# Shaping a nanobody against inosine triphosphate pyrophosphatase

The target is inosine triphosphate pyrophosphatase from Encephalitozoon cuniculi. The binder, a 123-residue nanobody, sits on a site formed by a helix, neighbouring loops and strands.

Target sequence: MGRIYFATTNLKKLKEIRSLFEADIVHMNIPMVEIQASLERIVDHKLNQVVPCIGEGDAVIVDDTAVAFEGLYGFPGVYIKDFLRIGSRKISEIVGKIGNSNATAFCCLGIAHYRDGRVVKKVFFGELEGSIVESKEDGLEGFDYIFLPSGSSMCLGDMPVDEKNRISHRRIASKKLADYMASVGIIKAHGS

Starting nanobody: EVQLLESGGGEVQPGGSLRLSCAASGFTVSDYPMSWYRQAPGKQREWVSTIRPDGITYYAESVKGRFTISRDNAKNTLYLQMSSLRAEDTAVYYCAKDDPRSGVVDGDVKRYWGQGTLVTVKP

Structure prediction before any mutation:
Amino acid sequence: MGRIYFATTNLKKLKEIRSLFEADIVHMNIPMVEIQASLERIVDHKLNQVVPCIGEGDAVIVDDTAVAFEGLYGFPGVYIKDFLRIGSRKISEIVGKIGNSNATAFCCLGIAHYRDGRVVKKVFFGELEGSIVESKEDGLEGFDYIFLPSGSSMCLGDMPVDEKNRISHRRIASKKLADYMASVGIIKAHGS
Amino acid sequence: EVQLLESGGGEVQPGGSLRLSCAASGFTVSDYPMSWYRQAPGKQREWVSTIRPDGITYYAESVKGRFTISRDNAKNTLYLQMSSLRAEDTAVYYCAKDDPRSGVVDGDVKRYWGQGTLVTVKP
């Protein structure tokens, strides 16, 4: 098989993806337009933008995430990064006034691969249930510092990297993707 | 009904220039991602460059700064301007159209190919 690309302009995301797969992941530094749509359709639209850039035997992976606050009827969804701009304290205040801190984090990984004259696309989801809580400190950036996974004693952002990578929504999606890649011969059939 | 007809290949000295053309019929080139690929003797077909409907262009690292992809929507034609040509650029060059119009996840993307045009860079 050829190369496995991860298409992103975000180097932190690239590092996380490389840590989740045993295979060598090649960076494809291509900006992608994100449409306003469901998580699945955003990922599909990203795939369509990078499909033309892969040749025979190659594969390309893209990703996106969303967070659904139960008390906000699924908001912010795919707009979680924009929502976080109001600050974690404001988010905690909103959740507190509503009286429902339940939330679900989603990751969608998409793959496109060229085989036998055709390009095949697949998507894989990971979900992680939990609660929105106050961060340990003011100024901590990102969703990970306000999301307490169900059954955990600490937020994702407060976990050692190894522990986070065992349970995260991205890890859940990545295992499904790795199983698929092994089933079609993109990677060797090892344990993940 | 989709047809892609490449032309403009030929022999050229190292450091020379060529412009490849791909005349398209059966669709509008600006509505789809359009690409150039190449296949050197004994090698797999490799991606060279893509132009998206919004006009954004991408290039393989091996050709960046030397090749320019473009299109003429009035003529429904895709171009590849090649300069500073090297022996390793010798290949059959193919025009390709991808049809990513499926709104269905877990679907296939159809890719259409032209016949190719040979570019030979003399040693």
């Amino acid at each position: 098989m050829g190369r496995i690309y991860f298409a992103t302009t975000n180097l932190k995301k690239l590092k996380e993806i490389r840590s989740l797969f045993e295979a060598d992941i090649v960076h494809m530094n291509i900006p992608m337009v994100e449409i306003q749509a469901s998580l699945e359709r955003i990922v599909d639209h990203k795939l369509n933008q990078v499909v033309p850039c892969i040749g025979e035997g190659d594969a390309v992976i893209v990703d996106d995430t969303a967070v659904a606050f139960e008390g906000l009827y699924g908001f912010p969804g795919v707009y979680i990064k924009d929502f976080l701009r109001i600050g974690s304290r404001k988010i905690s205040e909103i959740v507190g006034k509503i009286g429902n801190s339940n939330a679900t984090a989603f990751c969608c990984l998409g793959i496109a691969h060229y085989r036998d004259g055709r390009v095949v696309k697949k998507v894989f989801f990971g979900e992680l249930e939990g609660s929105i809580v106050e961060s340990k400190e003011d100024g901590l950036e990102g969703f990970d510092y306000i999301f307490l996974p169900s059954g955990s004693s600490m937020c994702l952002g407060d976990m050692p990297v190894d522990e986070k990578n065992r349970i995260s929504h991205r890890r859940i999606a990545s295992k499904k993707l790795a199983d698929y890649m092994a089933s079609v011969g993109i990677i060797k059939a090892h344990g993940s | 009904e989709v047809q892609l007809l490449e032309s403009g290949g030929g022999e050229v000295q190292p450091g020379g220039s060529l412009r490849l053309s791909c005349a398209a019929s059966g669709f509008t080139v600006s509505d789809y991602p359009m690409s150039w690929y190449r296949q050197a003797p004994g090698k797999q077909r490799e991606w060279v460059s893509t132009i998206r409907p919004d006009g954004i262009t991408y290039y393989a690292e091996s050709v960046k700064g030397r090749f320019t992809i473009s299109r003429d929507n009035a003529k429904n034609t895709l171009y590849l301007q090649m300069s500073s040509l090297r022996a390793e650029d010798t290949a059959v060059y193919y025009c390709a159209k991808d049809d990513p119009r499926s709104g269905v996840v877990d679907g296939d993307v159809k890719r259409y190919w032209g016949q190719g045009t040979l570019v030979t860079v003399k040693p």

All structures and outcomes here are computed, not measured. Numbering runs sequentially along each chain and follows no antibody scheme. Each round changes the incumbent, the best nanobody so far, and is judged against it. CDR1, CDR2 and CDR3 are the nanobody's binding loops.

## Round 1

Q: What does G107D+D108I do in CDR3?

A: It is predicted to bind better and becomes the incumbent. Binder Ile108 lies against target Arg118, giving up aspartate's salt bridge, while binder position 107 loses its backbone hydrogen bond to target Lys121. Binder Arg101 and Gly103 gain backbone bonds to target Lys121 and Asp44, respectively, though some other contacts lapse. Isoleucine may suit arginine's hydrocarbon stem, but neither change is tested alone.

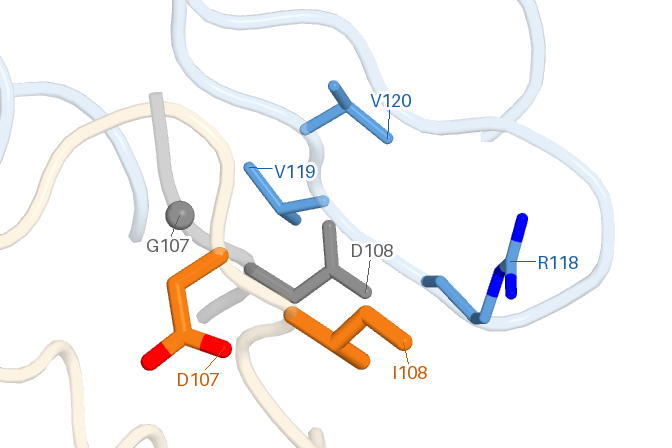
G107D+D108I beside target Arg118, Val119 and Val120, with old side chains gray, new ones orange and target residues blue. Only one of the repeated predictions is pictured each time, with dashes for its possible hydrogen bonds; the text goes by what most predictions agree on, which may be fewer bonds.

## Round 2

Q: How does T50Y+V109M+R111Y fare across CDR2 and CDR3?

A: It ranks far worse, with no reliable placement on the target. In the incumbent, Thr50 touches target Pro52, Val109 pairs backbones with target Val119, and Arg111 hydrogen-bonds to the backbone of target Val51 and Ile54. Added bulk or the missing arginine could be responsible.

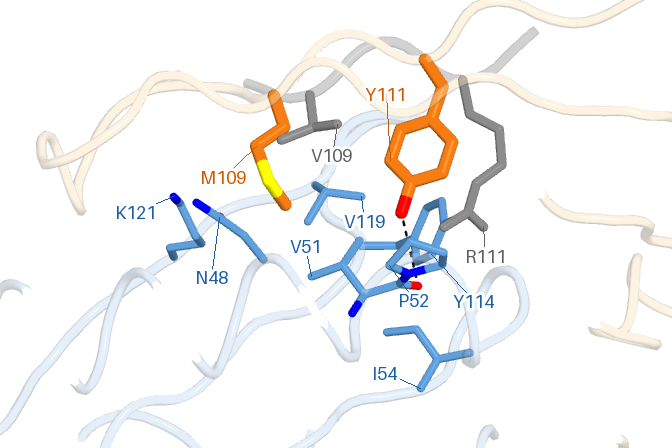
V109M+R111Y near target Val51, Ile54, Tyr114 and Val119.

## Round 3

Q: What about the CDR3 charge reversal R101E?

A: It comes out far behind in the prediction, and its position is uncertain. Binder Arg101 bonds to target Lys121 through its backbone, which glutamate also has, so that contact does not explain the drop.

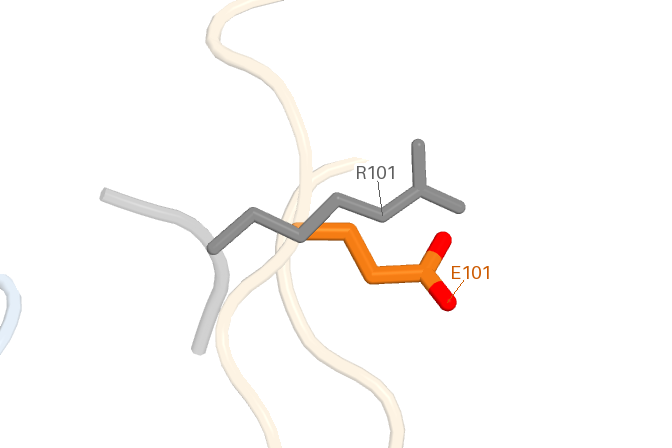
R101E, with no target residue near enough to draw.

## Round 4

Q: How does R111E, also in CDR3, compare?

A: It is predicted to be strongly deleterious, and no dependable complex emerges. Binder Arg111 rests on target Tyr114 and donates hydrogen bonds to the target backbone. Glutamate's charged side chain cannot donate them, a plausible cause.

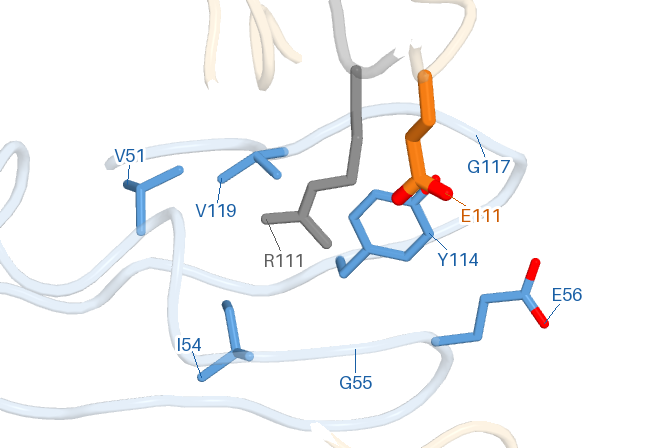
R111E laid onto the earlier design's pose, near target Val51, Ile54 and Tyr114.

## Round 5

Q: What follows from S102L+V104N in CDR3?

A: The pair ranks worse. Binder Leu102 settles against target Asn48, which serine only grazes. However, the binder loses backbone bonds from position 104 to target Asp44 and from Arg101 to target Lys121. Those losses may outweigh the added packing.

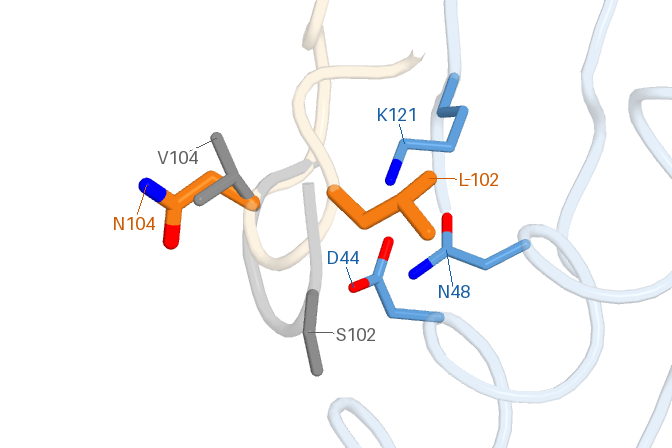
S102L+V104N beside target Asp44, Asn48 and Lys121.

## Round 6

Q: What does S35V do in CDR1?

A: It is predicted to bind far worse and cannot be placed with confidence. Binder Ser35 hydrogen-bonds to the backbone of target Pro52. Valine lacks the hydroxyl and adds a branch, so lost bonding or crowding could matter.

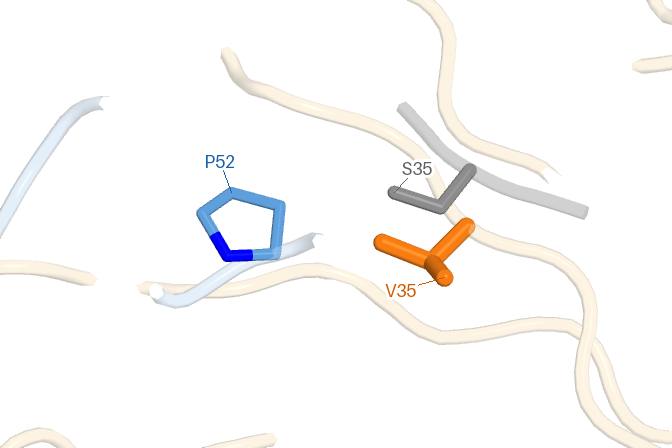
S35V next to target Pro52.

## Round 7

Q: Where does V104Y+D106W in CDR3 rank?

A: Far worse, with no trustworthy pose. The incumbent's Val104 backbone bonds to target Asp44 and Lys121, and its Asp106 forms a salt bridge with target Lys122. The pair removes that charge, and the large rings may not fit.

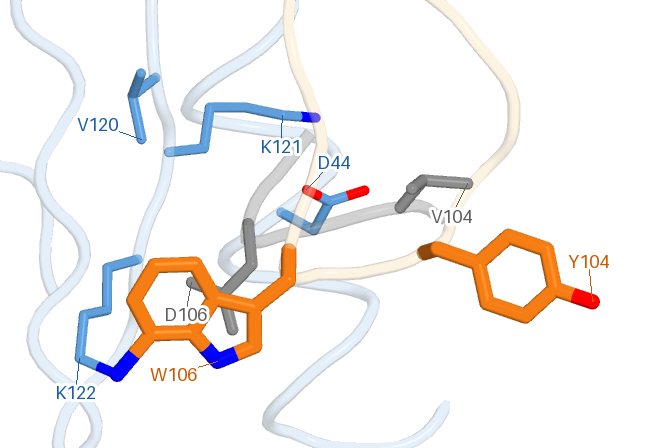
V104Y+D106W near target Asp44, Lys121 and Lys122.

## Round 8

Q: What happens with R101S in CDR3?

A: It ranks far worse, leaving the binding mode unresolved. Since neutral serine falls behind as glutamate does, losing arginine seems to be the problem, although the contacts do not show why.

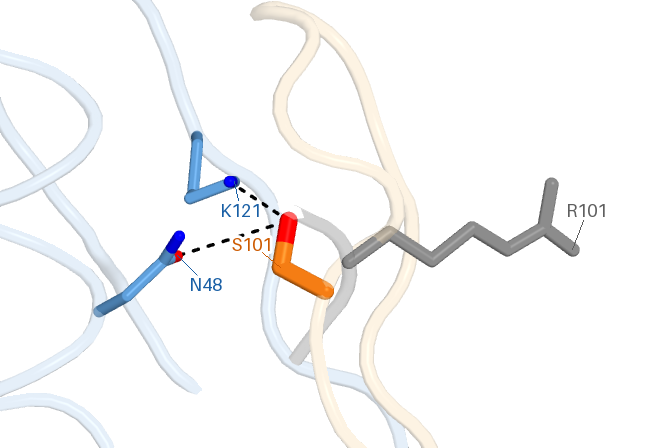
R101S with target Asn48 and Lys121.

## Round 9

Q: How does R52L+D98Y perform across CDR2 and CDR3?

A: It comes out far behind in the prediction. Binder Leu52 only brushes target Gln49, losing arginine's hydrogen bond. Binder Tyr98 reaches target Val51 as well as Pro52, but binder Arg111 loses its bonds to target Val51 and Ile54. The ring may displace that arginine, a cost that new contacts from binder Trp47 and Thr50 apparently cannot offset.

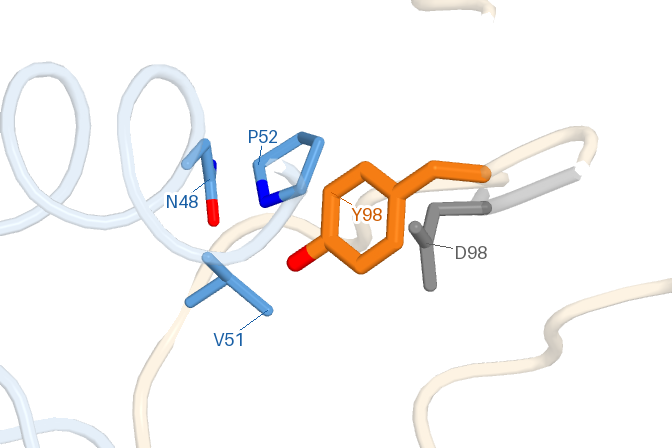
D98Y beside target Asn48, Val51 and Pro52.

## Round 10

Q: What is the effect of P100V in CDR3?

A: It is predicted to bind far better and becomes the incumbent. Valine contacts target Asn48 just as proline does, but neighbouring contacts shift. Binder Asp98 moves from target Pro52 to Val51, binder Val105 reaches target Glu40, and binder Asp106 bonds to the backbone of target Val123. Removing proline's rigid ring may let the loop settle, even though binder Ser35 and Arg101 lose hydrogen bonds.

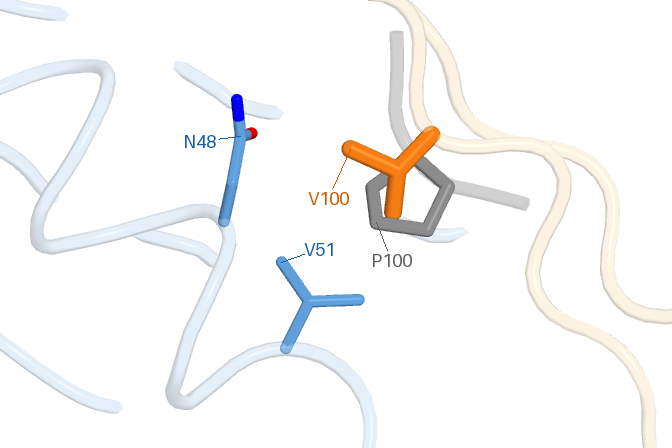
P100V beside target Asn48 and Val51.

## Round 11

Q: What does T50N+R52L+D54G do in CDR2?

A: It ranks better, and all three changes carry forward. Binder Asn50 keeps the contact with target Pro52, while binder Leu52 leans on target Gln49 without arginine's hydrogen bond, which appears dispensable here. Binder position 54 has no lasting contact before or after. The contacts do not explain the gain or single out one change.

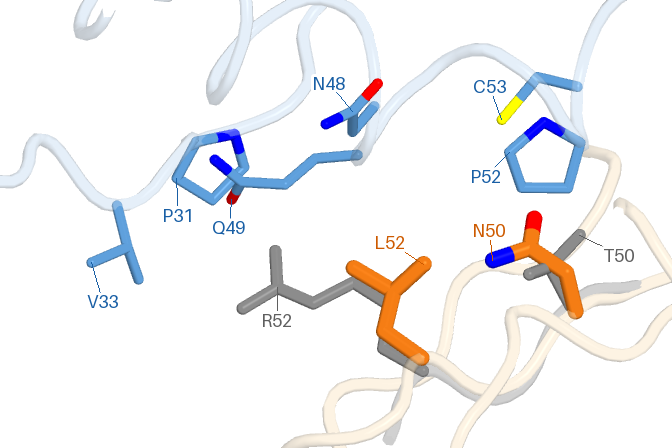
T50N+R52L near target Gln49, Pro52 and Cys53.

## Round 12

Q: How does S35W+D106M+I108F fare across CDR1 and CDR3?

A: It is predicted to be strongly deleterious, without a credible docked position. Tryptophan may crowd target Pro52, which binder Ser35 now only skims. Methionine also cannot replace the side-chain hydrogen bond from binder Asp106 to target Val123.

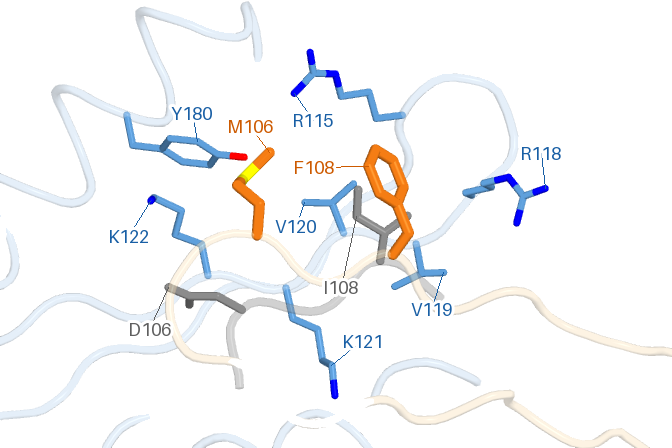
D106M+I108F near target Arg118, Val120 and Lys122.

## Round 13

Q: What comes of T57L+Y58L+V109I across CDR2 and CDR3?

A: It is predicted to be about neutral, so the incumbent stays. Binder Leu58 still meets target Ile30 but loses tyrosine's bond to the backbone of target Pro31. Binder Ile109 keeps the backbone pairing with target Val119, and binder position 57 still makes no steady contact. These positions seem tolerant, unless opposing effects cancel.

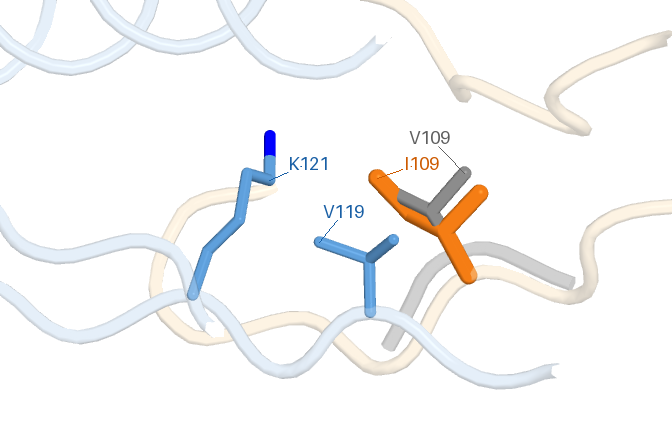
V109I beside target Val119 and Lys121.

## Round 14

Q: And S35G+D106G+I108L, across CDR1 and CDR3?

A: It ranks far worse, and its placement is unreliable. Glycine removes the binder Asp106 side chain that meets target Lys122 and Val123, and may loosen both loops. Leucine also alters the shape facing target Arg118, so the cause remains open.

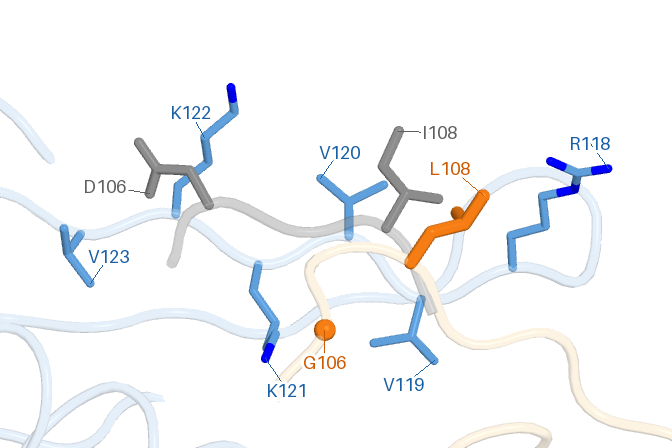
D106G+I108L along target Arg118 through Val123.

## Round 15

Q: How does N50L+D98T compare, across CDR2 and CDR3?

A: It is predicted to bind far worse. Binder Leu50 stays on target Pro52, and binder position 98 shifts there from target Val51. Binder Arg111 loses its backbone bond with target Gly117, and framework Trp113 its bond to target Tyr114. As in round 9, replacing binder Asp98 accompanies a disturbed Arg111, suggesting that aspartate helps position it.

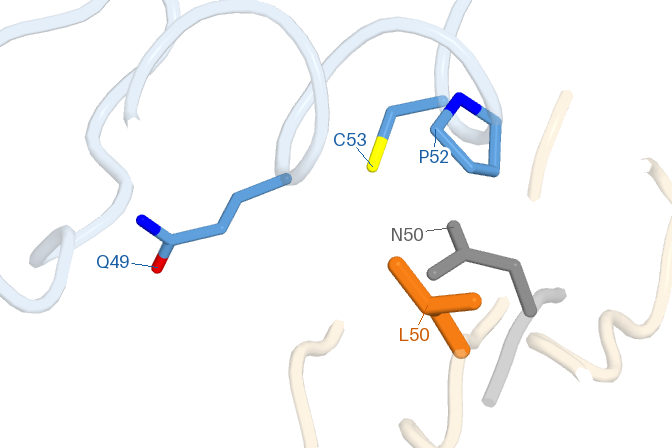
N50L near target Gln49, Pro52 and Cys53.

## What this target wants

The best design comes from round 11 and ranks far better than the start. It carries T50N+R52L+D54G+P100V+G107D+D108I.

Final nanobody: EVQLLESGGGEVQPGGSLRLSCAASGFTVSDYPMSWYRQAPGKQREWVSNILPGGITYYAESVKGRFTISRDNAKNTLYLQMSSLRAEDTAVYYCAKDDVRSGVVDDIVKRYWGQGTLVTVKP

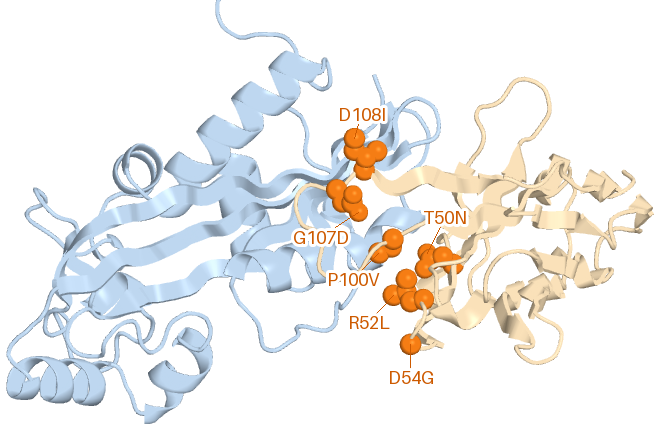
The final complex, with the target pale blue, the binder pale orange and side chains that differ from the start as orange spheres.

The predictions favor a CDR3 that pairs backbones with target Val119 and Lys121 through binder positions 109 and 107. Alongside, they favor binder Asp106 against target Lys122 and Val123, binder Ile108 on target Arg118, and a branched hydrophobic residue at binder position 109. Single changes give the clearest support to valine over proline at binder position 100, arginine at 101 and 111, and serine over valine at 35.

Around target Pro52, the favored design offers Pro33 and Asn50 for packing, with framework Tyr37 and CDR3 Arg111 bonding to the target backbone. CDR2 appears more forgiving than CDR3. The predictions disfavor replacing binder Ser35, Arg101 or Arg111 and, on evidence from combined changes only, replacing binder Asp98, Val104 or Asp106.